The target is the cell division protein ZapA from Carnobacteriaceae, and the sequence used may be only one domain of it. ZapA proteins help organize the FtsZ ring that bacteria build when they divide.

Target sequence: MSKGKIRYKTTIAGRPYTIIGARPEEHMRSVSKMVNEQMQQIESLSKGLDPERRAVLVAVNAVSDQIEMQIQLDAMQKKVAELEKKLQKDQESKINEEQIPE

The binder is an antibody Fv, with a heavy chain (HC) and a light chain (LC), each numbered sequentially from its first residue.

Starting design: VH: EVQLLQSGAELVRPGALVKLSCKASGFPLIFPYIHWVKQRPEQGLEWFGWIVIALGIGIYDPKFQGKASITADTSSNTAYLQLSSLTSEDTAVYYCAGSLGSYGNLRYWGQGTSVTVSS VL: DVLMTQTPLSLPVSLGDQASISCRSSQSLENVIGLNYLEWYLQKPGQSPKLLIYKASIRASGVPDRFSGSGSGTDFTLKISRVEAEDLGVYYCFQALKLPYTFGGGTKLEIK

Folding the sequences together gives this model.
Amino acid sequence: MSKGKIRYKTTIAGRPYTIIGARPEEHMRSVSKMVNEQMQQIESLSKGLDPERRAVLVAVNAVSDQIEMQIQLDAMQKKVAELEKKLQKDQESKINEEQIPE
Amino acid sequence: EVQLLQSGAELVRPGALVKLSCKASGFPLIFPYIHWVKQRPEQGLEWFGWIVIALGIGIYDPKFQGKASITADTSSNTAYLQLSSLTSEDTAVYYCAGSLGSYGNLRYWGQGTSVTVSS
Amino acid sequence: DVLMTQTPLSLPVSLGDQASISCRSSQSLENVIGLNYLEWYLQKPGQSPKLLIYKASIRASGVPDRFSGSGSGTDFTLKISRVEAEDLGVYYCFQALKLPYTFGGGTKLEIK
């Protein structure tokens, strides 16, 4: 086993798991809560799915949400870059002489 | 460009069965979610499920169990809504809507399919 | 099911006015990391709904900045700073945290 990893013990959909990774315990607690929330909600609304298919659906949801968040992040980064250019341009057009700040 | 193209209007009798289609194209991801939304005449919107076309797996509101079936055909990238045992309460416009994730964000909408159940 | 209550049901305005629409949910729409899964849609006459705001306050692509959303937990507000004719129609709030997802009853924005 690699060193520097932690063992996080949790229950997901009523079954015990030990998750091994480099993430802090608080991060793993949040992940477990979110996975459990989605498993519970889908269970009541997917009565024709066996547990394996429900878990696949949760995984698809998580990856799809990650990709959507990355798209949003890229859009926000572009917006910030445009605003920074506009601010620099406005400052340059309004300053004729330099003064030593006090 | 993302498009959702829905099938044409339906005029059907009570007790009949109808199958509506929603063809998806141009999505930037391989796992688009197709949601179904009902709007009765002069009434609000009611969400009742989604499906991931690529997997043929979805969920729906249990209030529609036995009334509605949501399915998909991966090869044609088409989602289907089948309504059975039709009554006047099923008269509505049925929209399909697309999202890239599971938590709403319904960015893309079909034009709607009008279903009229007349006795 | 999460009940979504919108007020007012009808909101008559003059062009250029500010408009404010309220949405209340019967349960918190805040997830475990503090994100609020509340959305706003506009349905113009004869058209499909259109996404305006998601995550309570983030404008969807192409939505003018005169639209703004705010609120958290169970209380949310959509504001339109200067109403234009193209803004007329029915506004719906929508919760996308707890299945089944649910819409509010709608608020019709119309000219006085």

The site is mostly helical, running from the target's Ser30 to Gln72, with a short loop around Ser46, Lys47 and Leu49. It mixes greasy residues (Leu45, Leu57, Val60, Ile67) with polar and charged ones (Gln41, Asn61, Asp65, Glu68). In the starting model, HC Leu29, Phe31, Leu55 and Ile57 covered greasy patches, while HC Ser102 hydrogen-bonded to Asp65. On the other side, LC Leu97 and Leu99 made backbone hydrogen bonds to Gln41. All the structures here are predictions, and each verdict on a mutation was computed from them, not measured at the bench.

The first trial combined p.Leu100Phe/p.Gly101Ala in the HC, two neighbours in CDR-H3. The modelled interface deteriorated, and the parent was kept. Leu100 had made only loose contact with the target's Ser64, Glu68 and Ile71, and Gly101 with Ser64, Asp65 and Glu68. Neither replacement could be placed reliably. Both new side chains are larger, which may have crowded the loop, but the pair cannot show which one mattered.

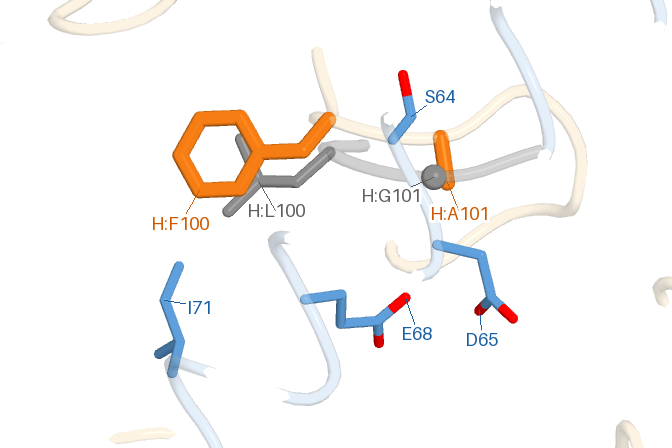
HC p.Leu100Phe/p.Gly101Ala near the target's Ser64, Asp65, Glu68 and Ile71, with the old side chains gray, the new ones orange and the target's residues blue. Throughout, dashed lines are the polar contacts of just the one model drawn; the text goes by what most predictions agree on, which may be fewer bonds.

The next trial stayed in CDR-H3 with HC p.Ser102Thr/p.Asn105Lys. It was expected to reduce affinity, so the parent did not change. Ser102 had packed on the target's Asn61 and hydrogen-bonded to Asp65 through both backbone and side chain; Asn105 had hydrogen-bonded to Glu68. With Thr102 and Lys105, the model gave no trustworthy placement for either residue. A positive lysine might have been expected to suit the acidic Glu68, so charge alone does not explain the result.

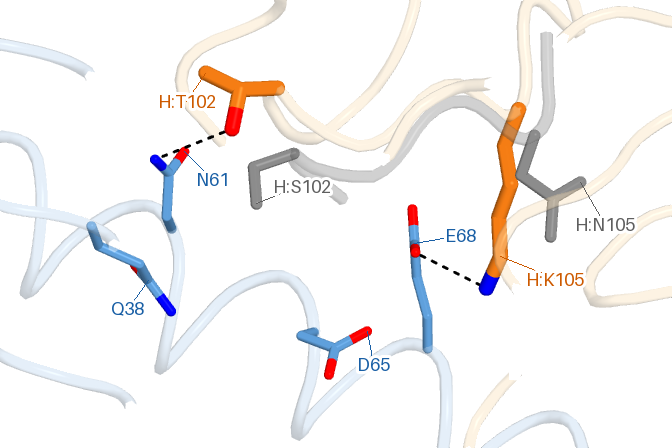
HC p.Ser102Thr/p.Asn105Lys beside the target's Gln38, Asn61, Asp65 and Glu68.

HC p.Tyr33Arg, in CDR-H1, was then paired with LC p.Tyr101Phe, in CDR-L3. The modelled interface was essentially unchanged, and the parent stayed in place. Tyr33 had hydrogen-bonded to the target's Asn61 and packed against Asn61 and Ser64. Arg33 kept the hydrogen bond but lost the packing. LC residue 101 had no lasting contact with the target in either form. Since arginine is also polar and can hydrogen-bond, the retained contact may have offset the lost ones.

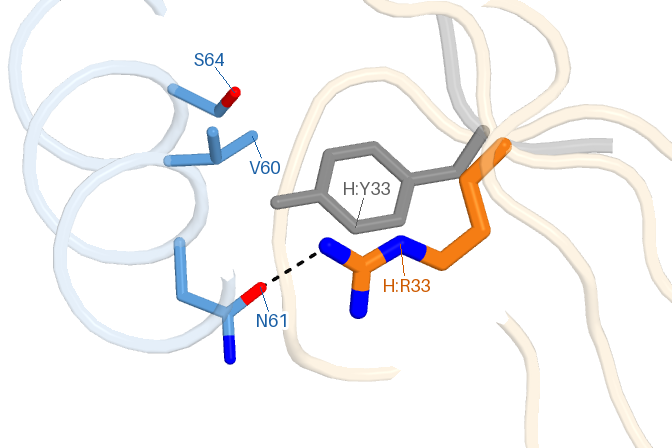
HC p.Tyr33Arg beside the target's Val60, Asn61 and Ser64.

HC p.Leu100Lys and LC p.Leu97Phe followed, one in each chain's third CDR. The modelled interface deteriorated sharply, and both mutations were dropped. HC Leu100 had sat loosely near the target's Ser64, Glu68 and Ile71, while the backbone of LC Leu97 had hydrogen-bonded to Gln41. Neither new residue settled into a dependable position. Lysine replaced a greasy side chain with a charged one, but greasy phenylalanine had also been part of a losing pair at HC 100, so greasiness by itself does not secure this position.

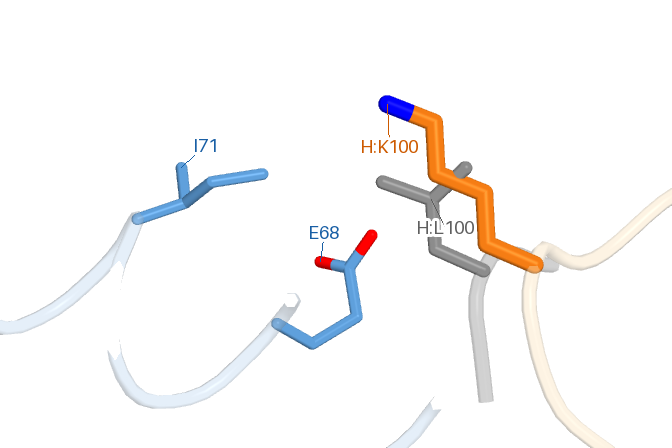
HC p.Leu100Lys beside the target's Glu68 and Ile71.

Another trial spanning both chains joined HC p.Leu29Tyr, in CDR-H1, with LC p.Leu99Ser, in CDR-L3. It was expected to reduce affinity greatly, and the parent was retained. HC Leu29 had packed on the target's Ile67. LC Leu99 had packed on Gln41 and Leu45 as well as hydrogen-bonding to Gln41 through its backbone. After the change, both residues were poorly defined in the model. Serine is smaller and more polar than leucine, so it probably offered Leu45 less greasy contact, though the tyrosine may have contributed too.

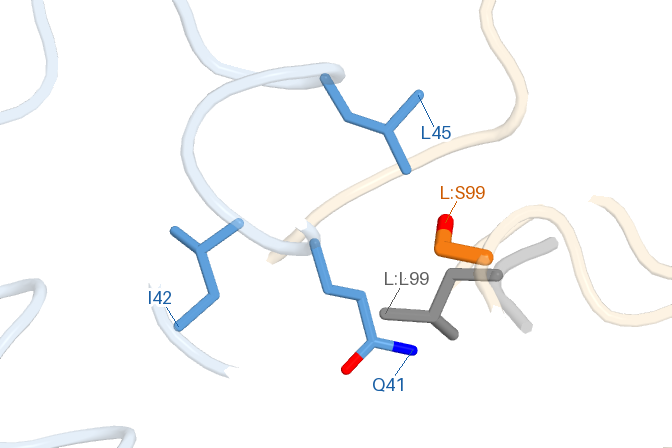
LC p.Leu99Ser beside the target's Gln41, Ile42 and Leu45.

The CDR-H3 pair p.Gly101Met/p.Ser102Arg came next in the HC. Here the modelled interface suffered a large deterioration, leaving the parent as it was. Gly101 had brushed the target's Ser64, Asp65 and Glu68; Ser102 had supplied the Asn61 packing and the Asp65 hydrogen bonds. None of these contacts could be relied on with Met101 and Arg102. Arginine's positive charge might have looked attractive next to Asp65, so charge again fails to account for the outcome.

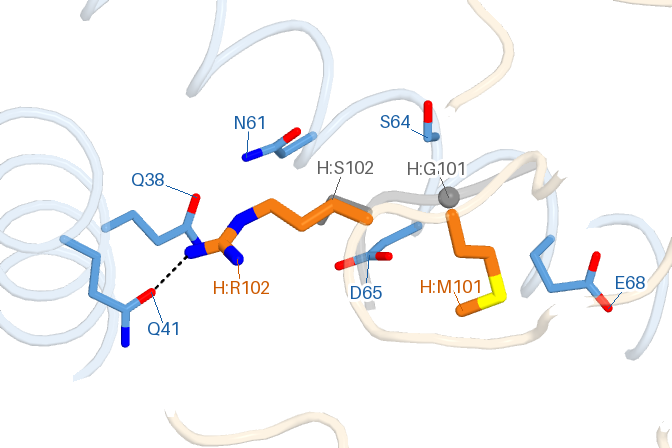
HC p.Gly101Met/p.Ser102Arg among the target's Gln38, Gln41, Asn61, Ser64, Asp65 and Glu68.

HC p.Tyr103Val, in CDR-H3, was tested with LC p.Val32Ile, in CDR-L1. The pair was expected to reduce affinity by a wide margin, and the parent carried on. Tyr103 had hydrogen-bonded to the target's Gln38 and packed on Asp65, while LC Val32 had packed on Lys33 and Met34. Neither replacement had a well-supported position. Valine's side chain cannot hydrogen-bond, so losing the Gln38 contact is a plausible part of the cost; the effect of the LC change cannot be separated out.

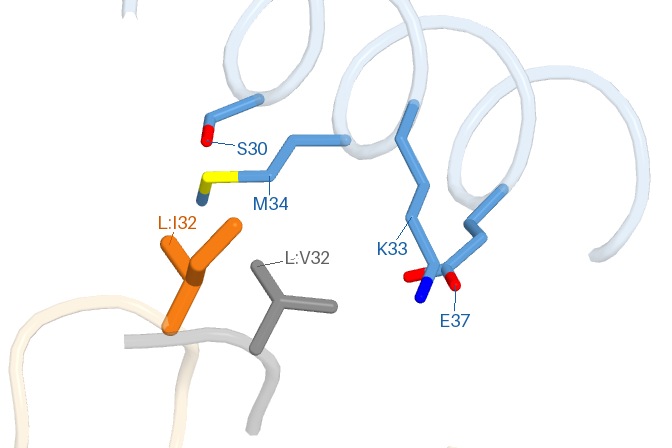
LC p.Val32Ile beside the target's Ser30, Lys33, Met34 and Glu37.

Next were HC p.Trp50Thr, in CDR-H2, and LC p.Tyr54Leu, in the framework. The modelled interface deteriorated, so neither was carried forward. Trp50 had packed on the target's Leu57, and LC Tyr54 had hydrogen-bonded to Gln72. Thr50 and Leu54 were both left without a clear placement. Leucine's side chain cannot replace tyrosine's hydrogen bond, which may explain part of the decline, but the threonine was not tested alone.

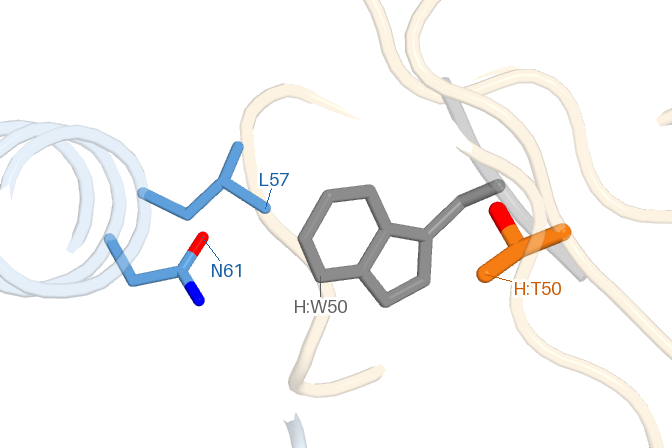
HC p.Trp50Thr beside the target's Leu57 and Asn61.

HC residue 29 was revisited with p.Leu29Phe, alongside LC p.Leu35Ile in CDR-L1. The modelled interface improved, and this design became the new parent. Leu29 had packed on the target's Ile67; Phe29 packed on both Ile67 and Ile71. LC residue 35 had no steady contact before or after. Elsewhere, HC Tyr60 gained a backbone-to-backbone hydrogen bond with Leu45, and LC Lys55 gained one to Gln72. A larger, greasy aromatic ring probably covered more of the isoleucine surface, although the LC change was not isolated.

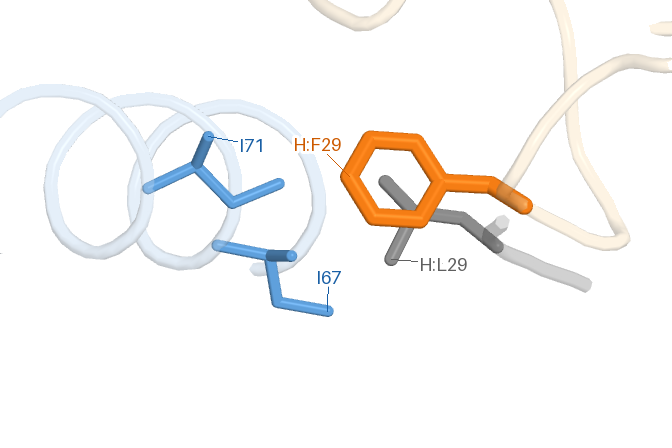
HC p.Leu29Phe beside the target's Ile67 and Ile71.

From that parent, HC p.Ser102His was joined to LC p.Leu99Thr, a mutation in each chain's third CDR. The combination was expected to reduce affinity strongly, and the parent remained. Ser102 had still been packing on the target's Asn61 and hydrogen-bonding to Asp65, while LC Leu99 had held Gln41 and Leu45. The model was unsure of both new residues. Threonine, like the serine tried earlier at LC 99, is smaller and more polar than leucine, which may have weakened the contact with Leu45; histidine's share is unknown.

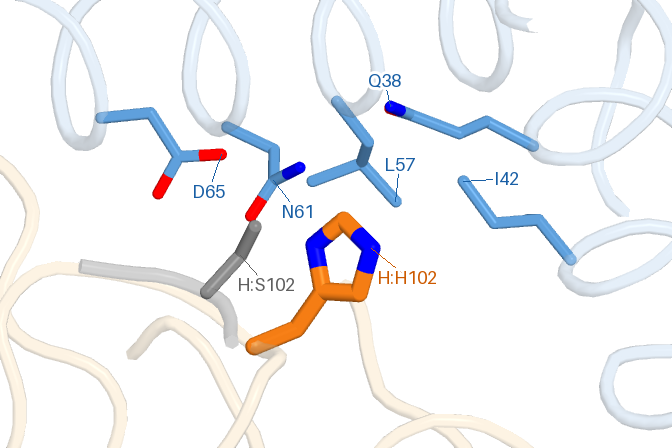
HC p.Ser102His near the target's Gln38, Ile42, Leu57, Asn61 and Asp65.

The HC pair p.Gly101Pro/p.Ser102Asn then altered the same stretch of CDR-H3. The modelled interface deteriorated greatly, and the parent was unchanged. Before the change, Gly101 had only grazed the target's Ser64, Asp65 and Glu68, while Ser102 had anchored to Asn61 and Asp65. Neither Pro101 nor Asn102 had a position worth interpreting. Asparagine is polar, as serine is, so polarity alone was evidently not enough to preserve the arrangement in this pair.

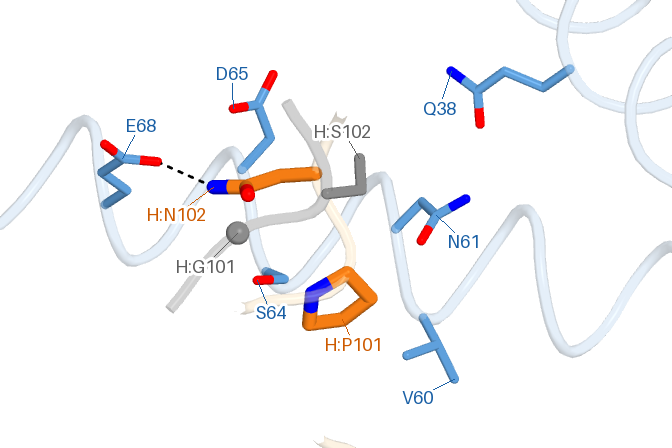
HC p.Gly101Pro/p.Ser102Asn among the target's Gln38, Val60, Asn61, Ser64, Asp65 and Glu68.

A further trial put HC p.Gly101His together with LC p.Lys98Gln, in CDR-L3. It was expected to reduce affinity, and the parent was kept. This time the new HC residue was visible: His101 packed on the target's Ser64 and Asp65, where glycine had made only light contact. LC residue 98 touched Gln41 weakly in both versions. HC Leu100 and Ser102 gained hydrogen bonds to Ser64 and Asn61, respectively, but Tyr33 lost its packing on Ser64, Leu55 its packing on Val60, and Tyr60 its backbone bond with Leu45. The larger histidine may have shifted the HC, trading one set of contacts for another.

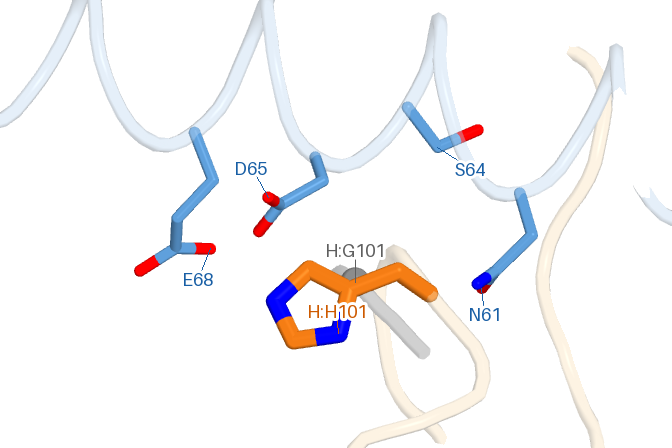
HC p.Gly101His beside the target's Asn61, Ser64, Asp65 and Glu68.

HC p.Trp50Asn/p.Ser102His linked CDR-H2 with CDR-H3. The pair was expected to enhance affinity, and it became the parent. Trp50 had packed on the target's Leu57, whereas Asn50 made no steady contact. Leu55 now packed on Val56 and Leu57, and Ile59 also reached Leu57. His102 kept serine's contacts and added packing on Asp65, while Asn105 lost its hydrogen bond to Glu68. The smaller asparagine may have left Leu57 open to greasy neighbours, but the two mutations were not separated.

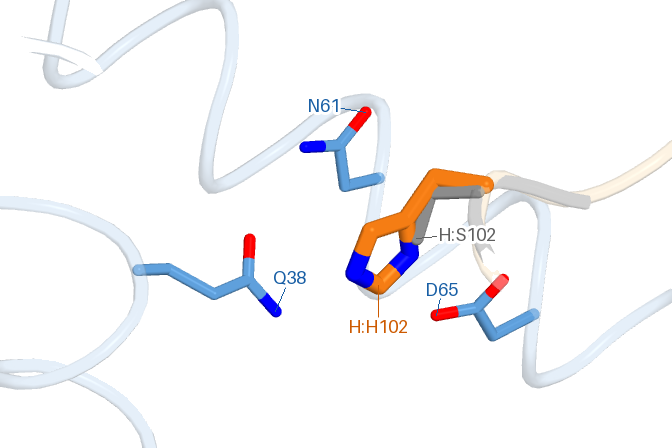
HC p.Ser102His beside the target's Gln38, Asn61 and Asp65.

HC p.His102Ser, returning that position to its original residue, was combined with LC p.Pro100Gln in CDR-L3. The modelled interface improved again, and the result became the parent. Ser102 kept its packing on the target's Asn61 and both hydrogen bonds to Asp65, giving up only the packing on Asp65. LC Gln100 packed on Leu45, which Pro100 had barely reached. Gln65 in the HC gained a side-chain hydrogen bond to the backbone of Leu45, Gly101 a backbone hydrogen bond to Glu68, and LC Leu99 packing on Ile42. Leu55 and Ile59 lost their contacts with Leu57, and Ile59 also left Ile42. The gains may have outweighed these losses, but credit cannot be divided between the two mutations.

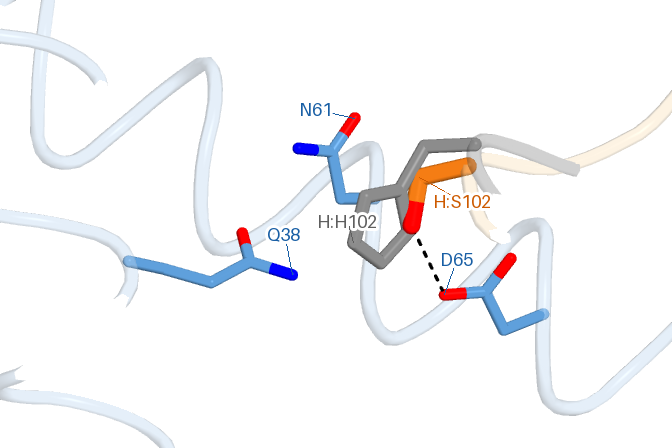
HC p.His102Ser beside the target's Gln38, Asn61 and Asp65.

HC p.Gly101Asn was then tried with LC p.Ile58Thr, in CDR-L2. The modelled interface deteriorated, and the parent stood. Gly101 had been giving a backbone hydrogen bond to the target's Glu68; Asn101 packed on Asp65 instead. LC residue 58 had no steady contact either way. Packing by HC Leu100 on Glu68, LC Val32 on Ser30 and LC Tyr54 on Gln72 also disappeared. Asparagine's larger side chain may have disturbed the glycine's place in the loop.

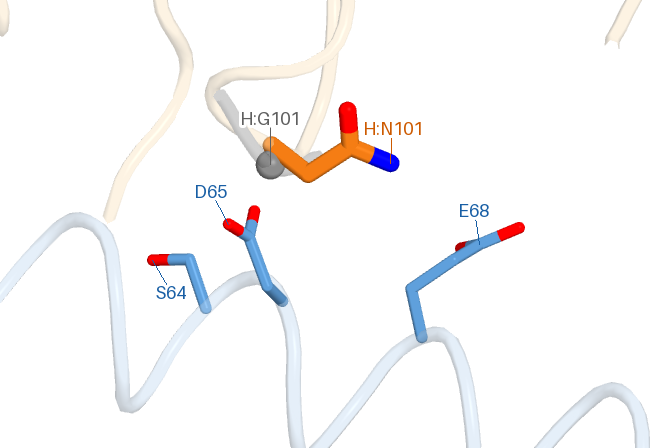
HC p.Gly101Asn beside the target's Ser64, Asp65 and Glu68.

The last trial was p.Asn31Tyr/p.Gln100Arg in the LC, joining CDR-L1 and CDR-L3. It was expected to reduce affinity severely, and neither mutation was adopted. Asn31 had touched the target's Met34 only lightly, while Gln100 had packed on Leu45. Both replacements were too uncertain in the model to assign contacts. Each is bulkier than the residue it replaced, which may have hurt the fit, but the contacts do not reveal which did more harm.

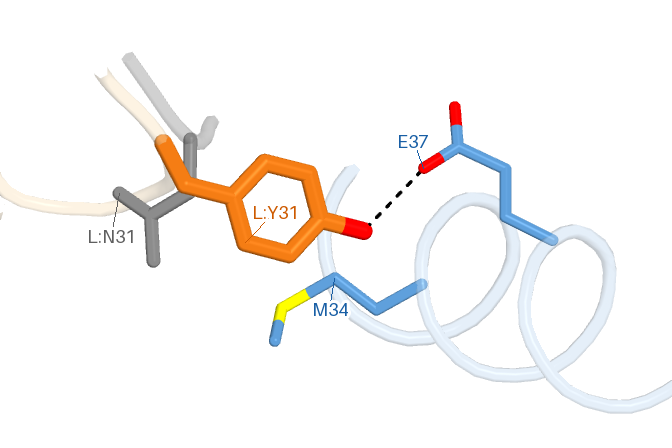
LC p.Asn31Tyr beside the target's Met34 and Glu37.

The overall best was therefore the design carrying HC p.Leu29Phe/p.Trp50Asn and LC p.Leu35Ile/p.Pro100Gln, with Ser102 as at the start. Its modelled interface was far better than the starting one.

Final design: VH: EVQLLQSGAELVRPGALVKLSCKASGFPFIFPYIHWVKQRPEQGLEWFGNIVIALGIGIYDPKFQGKASITADTSSNTAYLQLSSLTSEDTAVYYCAGSLGSYGNLRYWGQGTSVTVSS VL: DVLMTQTPLSLPVSLGDQASISCRSSQSLENVIGINYLEWYLQKPGQSPKLLIYKASIRASGVPDRFSGSGSGTDFTLKISRVEAEDLGVYYCFQALKLQYTFGGGTKLEIK

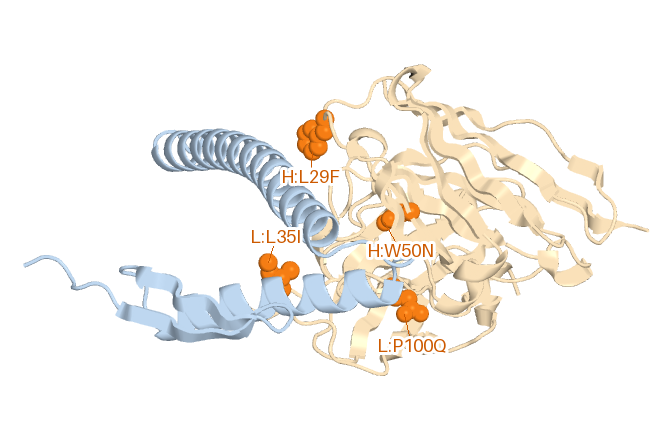
The whole final complex, with the target pale blue, the binder pale orange and the side chains that differ from the start shown as orange spheres.

For this target, the predictions favor greasy HC side chains over the helical surface. Phe29 suits Ile67 and Ile71, Phe31 and Leu55 cover Val60, and Ile57 and Ile59 serve Leu49 and Leu45. HC 50 need not be a large aromatic: asparagine appeared in an improved pair, although threonine appeared in a worse one.

In CDR-H3, the predictions favor keeping Gly101. Alanine, methionine, proline, histidine and asparagine all accompanied declines, though never as single mutations. Ser102 is the safest choice beside Asn61 and Asp65. Threonine, arginine and asparagine came with losses, while histidine fell in one pair and rose in another. Tyr103 is worth keeping near Asp65, while HC 33 seems more tolerant, since arginine there left the result about level.

On the LC, a greasy Leu99 is favored against Gln41 and Ile42; serine and threonine both accompanied large losses. Gln100 looks useful against Leu45, with arginine a risk there. Tyr54 and Lys55 are worth preserving near Gln72. Above all, the predictions advise against adding bulk or charge to the tight CDR-H3 turn on the strength of a nearby acidic residue alone.